Student: The target is a glutaredoxin domain-containing protein from Stentor coeruleus, and the site mixes oily side chains with glutamates. How can a nanobody cover the oily parts while accommodating charges that prefer water?

The target sequence is: MGCSCSGERGCEEPKDLTEPLFTEIVNSQIEEHEILLYTLAECEKCKKAKNILKQSGVEFEYFDLDKLQDDKKILYTLQKMTNYRKAPYFFYKGTYKGGLHDLEGLIQHGFIK

The starting nanobody is: EVQLVESGGGLVQAGGSLRLFCAASGFTSDGLLWAWLRQAPGKRREWVALITRSGTTKYADSVKDRFTISRDNAKNTVSLQMNSLKPEDTAIYFCARATDGMQLLWGQGTQVTVSS

Predicted starting complex, target first:
């Protein structure tokens, strides 16, 4: 079961003129946290990603998109920035690194701790 | 409880200037950015300008070189200097602030009307 909006048209592009604002909001968040996840609260891959980071003992931050006020605009922004439609969205040192599989790889190769 | 209050709106002739102000009350700390947005009757809300925590400014193409956003961290305010105003700048202008928790807080808006 995928952790995405793909089965729902709720992830469709919000066609309003506030997109640059949300791009800068996301960029500011990415800059504030060395390790950052954007997740969905009940997504299995997102839960695994959180658990992997918790067990590694590294400092990280996460935001459950489906609990945010402007979730559709933030999700659309993430999809545009990453060209990827499924949570989790993993950022490390200001750069998009992928999802769960990519996080697992970075930990396995020692790039995180 | 956090409140954003805009002021400085009004009626102005085309080619004129206005300065909008927005003050935050009840804020305790670090926002990610301040922004101004606007909404004309029958149109979608659009962003106008933003200033980040680091001081970077960005503007919509329609207002670039005419509008200037600035802030005063000591007073917890943001302002928008609007020069060379055009009738198409007529709108309700909203102040907004993004928090570290990705909450976007809005003011009630202030009307700007530019007559030809």
């Amino acid at each position: 079961m995928g952790c995405s909006c793909s089965g729902e048209r709720g992830c469709e592009e919000p066609k309003d003129l506030t997109e640059p604002l949300f791009t800068e909001i996301v960029n500011s968040q990415i800059e504030e946290h060395e390790i950052l996840l954007y997740t969905l609260a009940e997504c299995e891959k997102c839960k695994k990603a959180k658990n992997i980071l918790k067990q590694s003992g590294v400092e990280f931050e996460y935001f459950d998109l489906d609990k945010l006020q402007d979730d559709k605009k933030i999700l659309y922004t993430l999809q545009k920035m990453t060209n990827y439609r499924k949570a989790p969205y993993f950022f490390y040192k200001g750069t998009y690194k992928g999802g769960l599989h990519d996080l697992e790889g970075l930990i396995q190769h020692g790039f995180i701790k | 409880e956090v409140q954003l209050v805009e002021s400085g709106g009004g009626l102005v002739q085309a080619g004129g200037s206005l300065r909008l102000f927005c003050a935050a009350s009840g804020f305790t700390s670090d926002g990610l950015l301040w922004a101004w947005l606007r909404q004309a009757p029958g149109k979608r809300r659009e962003w106008v300008a933003l200033i980040t925590r680091s001081g970077t400014t960005k503007y919509a193409d329609s207002v670039k070189d005419r509008f200037t956003i600035s802030r005063d961290n000591a007073k917890n305010t943001v302002s928008l200097q609007m020069n060379s105003l055009k009738p198409e700048d007529t709108a309700i202008y909203f102040c907004a602030r993004a928090t570290d928790g990705m909450q976007l807080l809005w003011g009630q808006g202030t009307q700007v009307t530019v007559s030809s």

Tutor: We can compare each variant with the baseline, the best design so far. None of these binders has been made or assayed, so structures and outcomes alike are predictions. Numbering runs sequentially along each chain, without an antibody scheme.

Student: In the binder, L32 in CDR1 rests against target S28 and Q29, and L104 in CDR3 against target L21 and F22. What about L to N at position 32 with L to P at position 104?

Tutor: The pair is predicted to impair binding, so the baseline stays. No reliable pose emerges. Lost hydrophobic surface or a backbone constrained by proline could be responsible, but the swaps cannot be judged separately.

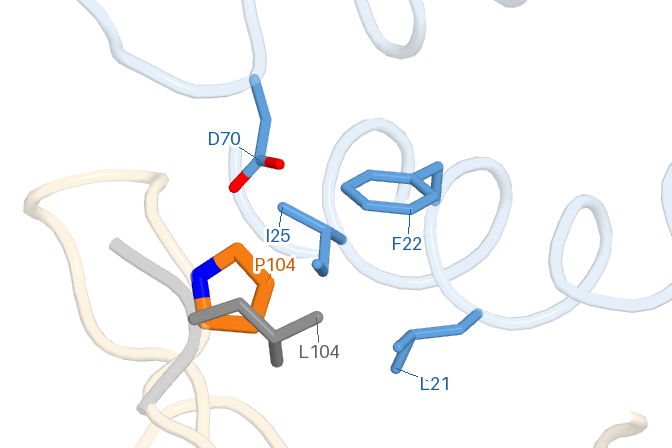
L to P at position 104 near target L21, F22, I25 and D70, with the old side chain gray, the new one orange and target residues blue. In every panel, a dashed line is a polar contact in that particular model; only those that persist from model to model count as bonds in the text.

Student: Binder G101 in CDR3 only grazes target Q29, F63 and L68. What does G to E at position 101 do?

Tutor: Computed binding is about the same, and glycine stays. Glutamate makes the same marginal contacts, apparently finding no useful partner.

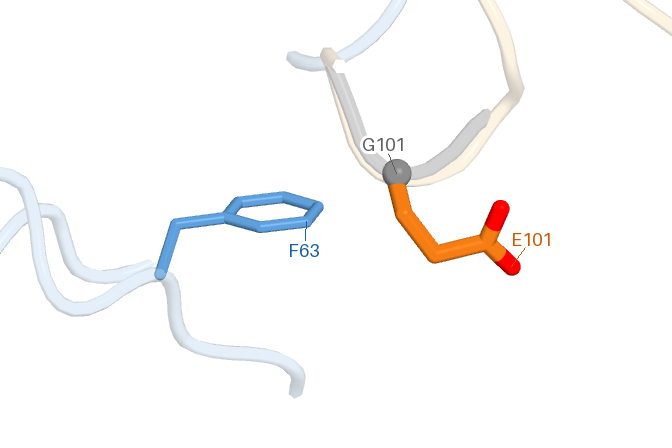
G to E at position 101, beside target F63.

Student: Binder L50 in CDR2 lies against target E24. How does L to M at position 50 fare?

Tutor: It scores level with the baseline and is not adopted. Methionine also lies against E24, suggesting that either nonpolar chain can supply this contact.

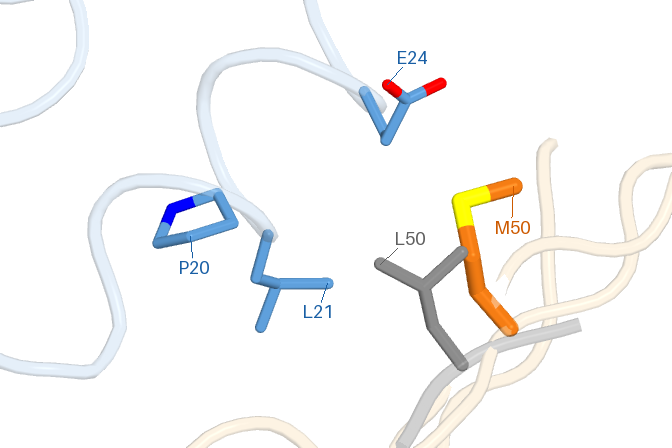
L to M at position 50, with target P20, L21 and E24.

Student: And L to V at position 32, where the leucine meets target S28 and Q29?

Tutor: Predicted binding hardly changes, so leucine remains. The shorter valine only brushes target I25, S28 and Q29, which suggests that close packing here is not essential.

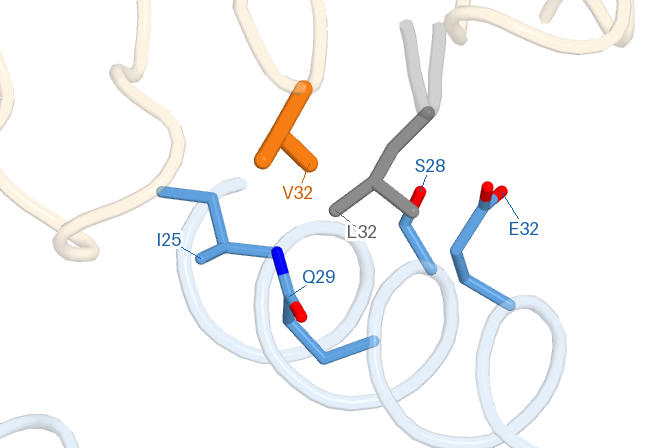
L to V at position 32, with target I25, S28, Q29 and E32.

Student: Binder D100 in CDR3 hydrogen bonds through its backbone to target Q29. What happens with D to L at position 100?

Tutor: Computed binding goes up, and this variant becomes the baseline. Leucine keeps the backbone bond and leans against target E32, although binder L104 loses contact with target L21. The gain may come from removing a negative charge near a glutamate, from the added packing, or both.

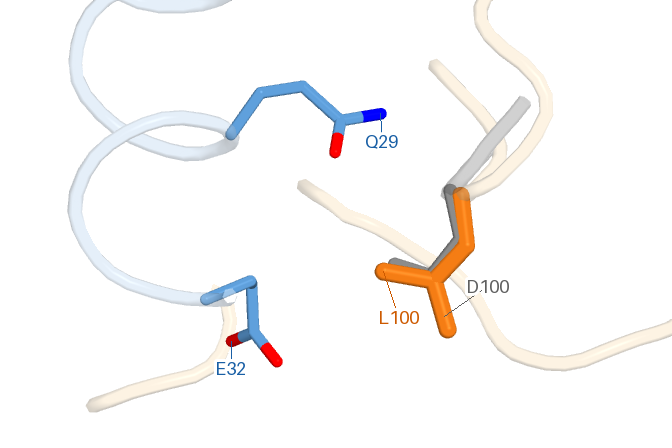
D to L at position 100, with target Q29 and E32.

Student: Binder S54 in CDR2 has no lasting contact with the target. What about S to R at position 54?

Tutor: That swap is predicted to improve binding and is carried forward. Arginine forms a salt bridge with target E31, while binder L50 picks up target L21. The long, positive side chain probably reaches an acidic patch that serine cannot.

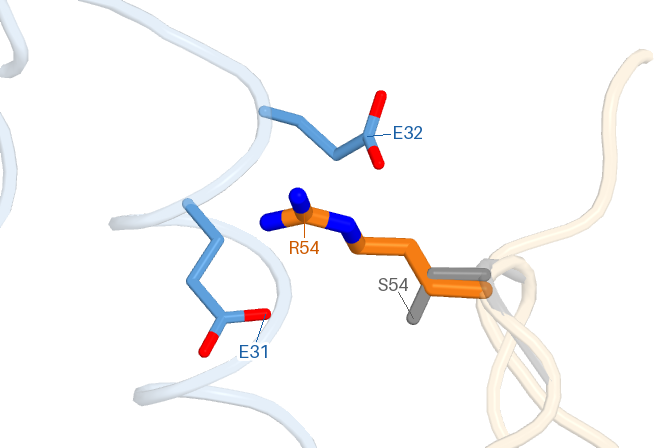
S to R at position 54, with target E31 and E32.

Student: Binder R53 in CDR2 has a salt bridge with target E32, and M102 in CDR3 sits among target I25, Q29, Y38, F63, L68 and I74. Suppose we combine R to G at position 53 with M to K at position 102?

Tutor: The variant scores far below the baseline and is dropped. It has no dependable pose. Removing a salt bridge and putting a charge into a largely hydrophobic pocket could both be costly, but their shares are unknown.

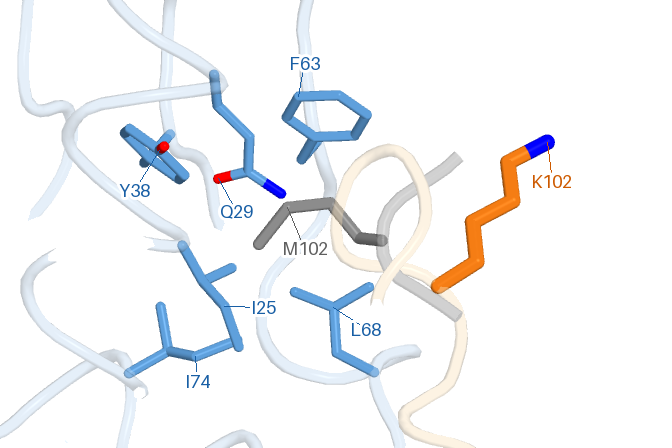
M to K at position 102, with target I25, Q29, Y38, F63, L68 and I74.

Student: Binder L33 in CDR1 touches target E24 and I25, while R53 pairs with target E32. What follows from L to Y at position 33 plus R to Y at position 53?

Tutor: Computed binding goes down sharply, and neither swap is kept. The binder cannot be placed with confidence. A bulky ring might crowd the target helix, and the lost positive charge might matter too.

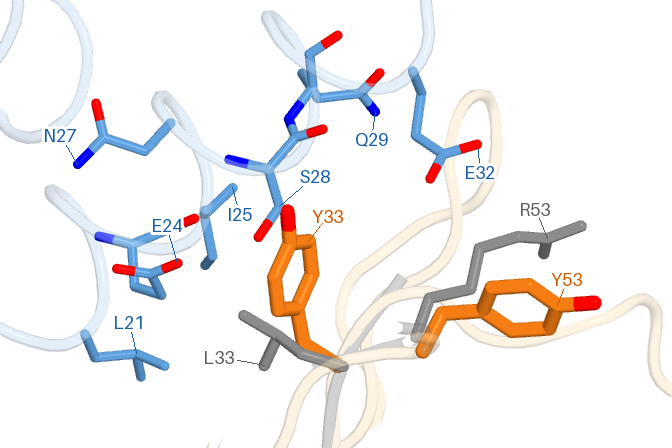
L to Y at position 33 and R to Y at position 53, overlaid on the earlier design's pose near target E24, I25, S28 and E32.

Student: What about L to Y at position 33 alone, replacing only that leucine against target E24 and I25?

Tutor: It also scores far below the baseline, again without a trustworthy pose, so leucine stays. This swap is enough to do the damage, perhaps because tyrosine is too large for the space. The effect of tyrosine at position 53 remains unresolved.

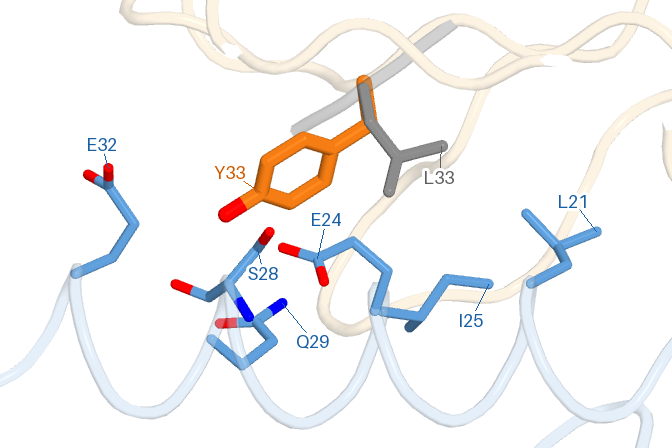
L to Y at position 33, overlaid on the earlier design's pose near target L21, E24, I25 and S28.

Student: Binder L50 now contacts target L21 and E24, and L104 contacts target F22. How about L to F at position 50 with L to I at position 104?

Tutor: Predicted binding is essentially unchanged, and the baseline stands. Binder F50 keeps target E24 but loses L21. Binder I104 touches target F22 and I25, and its backbone hydrogen bonds to target Q69. The swaps could each be neutral or could offset one another.

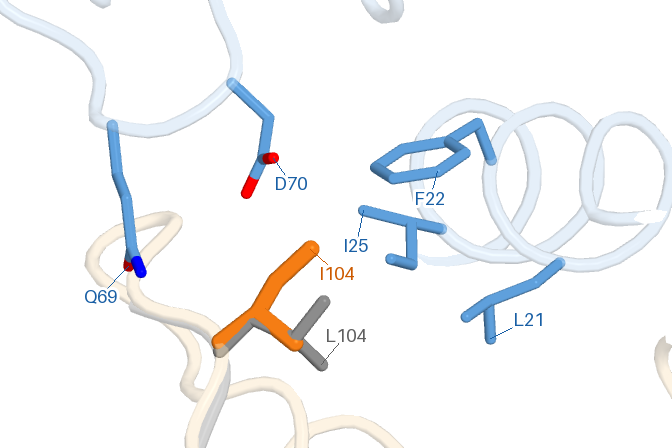
L to I at position 104, with target L21, F22, I25, Q69 and D70.

Student: In this baseline, binder L32 lies against target I25, S28 and Q29. What does L to D at position 32 do?

Tutor: It is predicted to impair binding severely and is discarded. Aspartate holds no stable contact, and binder T52 loses target E24. Since valine is tolerated with little packing, charge is the likelier problem: aspartate is costly to remove from water and may be repelled by this acidic helix.

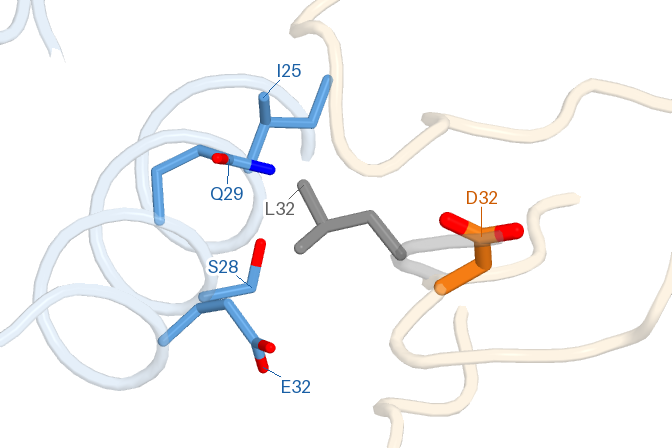
L to D at position 32, with target I25, S28, Q29 and E32.

Student: Binder A98 in CDR3 touches target I25, and L104 touches target F22. What about A to V at position 98 together with L to I at position 104?

Tutor: This variant scores above the baseline and replaces it. Binder V98 stays on target I25, and I104 meets both F22 and I25, though binder L50 loses target L21. The branched side chains may fill the space around I25 more snugly. Neither swap appears alone, so the credit belongs to the pair.

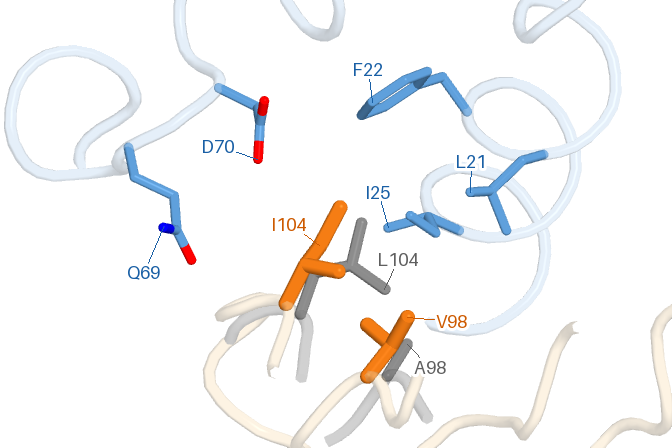
A to V at position 98 and L to I at position 104, with target L21, F22, I25, Q69 and D70.

Student: Binder M102 still sits among target I25, Q29, Y38, F63, L68 and I74. How does M to I at position 102 fare?

Tutor: Computed binding goes down, so methionine stays. Isoleucine loses target Y38 and I74 while keeping the others. Being hydrophobic seems insufficient here, as the pocket probably needs methionine's longer, flexible reach.

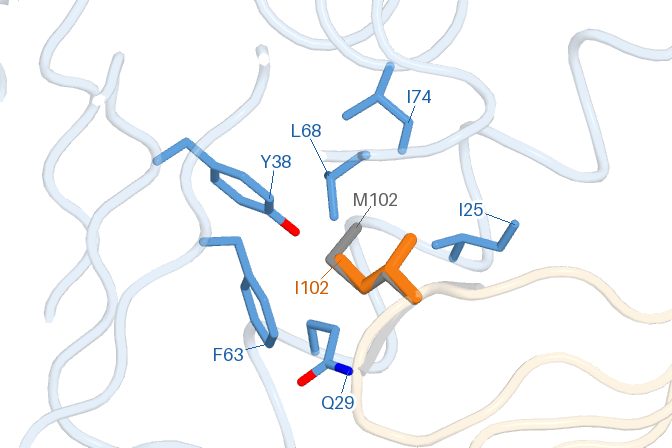
M to I at position 102, with target I25, Q29, Y38, F63, L68 and I74.

Student: And L to Q at position 33, where leucine rests on target E24 and I25?

Tutor: That scores far below the baseline and is set aside. Glutamine hydrogen bonds to target S28, but the leucine's packing disappears. Binder L32 also loses target I25 and S28, and framework L37 loses target T18. The new bond apparently cannot repay the lost nonpolar contact.

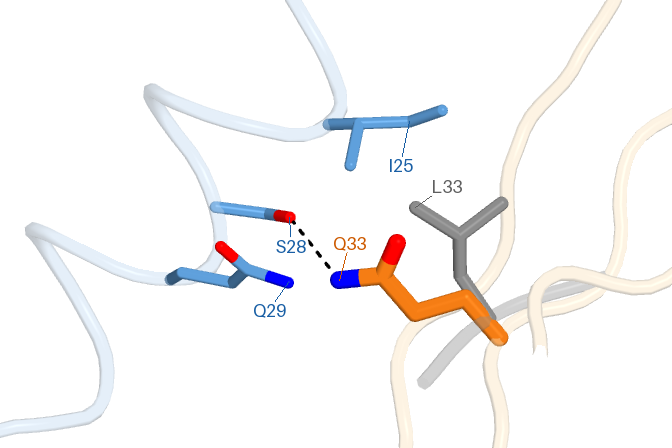
L to Q at position 33, with the old binder overlaid on the new pose near target I25, S28 and Q29.

Student: What if that same leucine beside target E24 and I25 takes a positive charge, with L to K at position 33?

Tutor: Computed binding goes down steeply, and the baseline holds. Lysine touches target S28 and forms a salt bridge with E32. Elsewhere, binder W47 gains target E24, binder K58 pairs with target E31, and binder W106 meets target L21. However, binder L32 loses target I25, S28 and Q29. The interface seems to shift, and its new contacts apparently cannot replace leucine's fit against the helix.

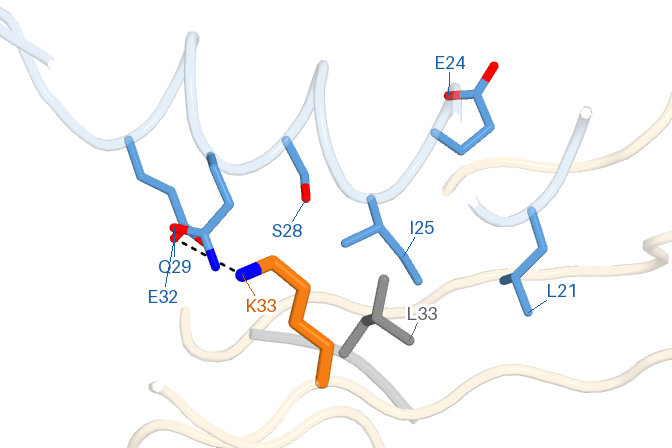
L to K at position 33, with target L21, E24, I25, S28, Q29 and E32.

Student: Binder I104 lies against target F22 and I25. What about I to G at position 104?

Tutor: The swap is predicted to impair binding, so isoleucine remains. Glycine makes a backbone hydrogen bond to target Q69 but gives up the packing, and binder M102 loses target Y38. Binder R45 gains a backbone bond with target L17, while binder L50 and L100 meet target L21 and E32, respectively. Lost hydrophobic contact and a looser loop probably outweigh those gains.

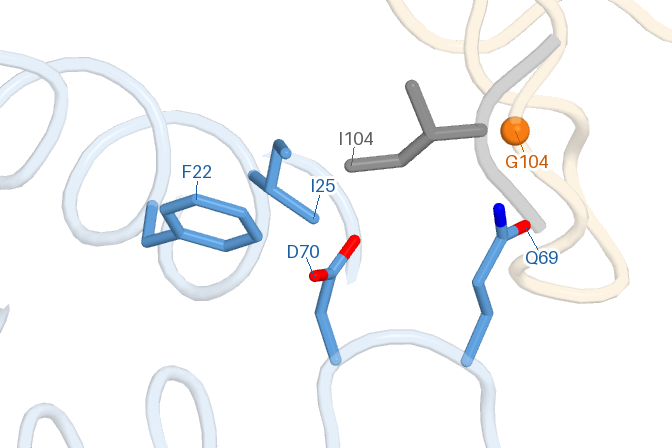
I to G at position 104, with target F22, I25, Q69 and D70.

Student: Which design comes out best overall?

Tutor: The one carrying S to R at position 54, A to V at position 98, D to L at position 100 and L to I at position 104. It scores far above the start, with a confidently predicted interface.

Its sequence is: EVQLVESGGGLVQAGGSLRLFCAASGFTSDGLLWAWLRQAPGKRREWVALITRRGTTKYADSVKDRFTISRDNAKNTVSLQMNSLKPEDTAIYFCARVTLGMQILWGQGTQVTVSS

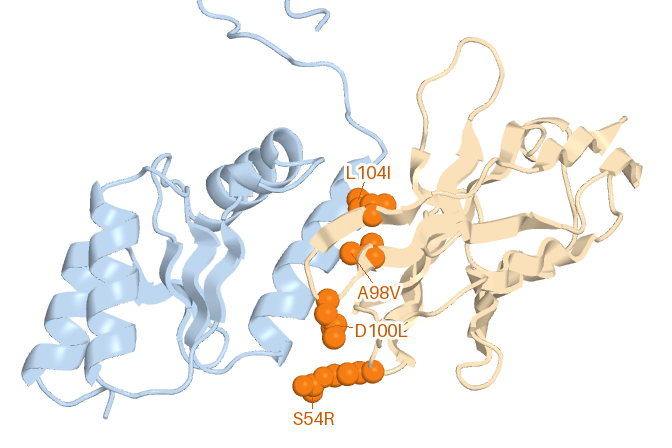
The whole final complex, with the target pale blue, the binder pale orange and side chains that differ from the start as orange spheres.

Student: So what does this target want from a binder?

Tutor: The predictions favor a closely fitted hydrophobic core. That means binder L33 against target E24 and I25, the long M102 reaching target Y38 and I74, and V98 with I104 around target I25 and F22. Framework L37 and W47 add contacts near target L21, though no swap probes them.

Around that core, the predictions favor positive charge facing the glutamates. In the final model, binder R53 and R54 form salt bridges with target E32, R54 also bonds to the backbone of target E31, and binder K58 pairs with target E24. Leucine is preferred to aspartate at binder position 100, position 32 accepts leucine or valine, and positions 50 and 101 show some latitude.

They disfavor aspartate at position 32, tyrosine, glutamine or lysine at 33, a shorter reach at 102 and glycine at 104. On this surface, a new hydrogen bond or salt bridge is expected to help most when it leaves the hydrophobic core intact.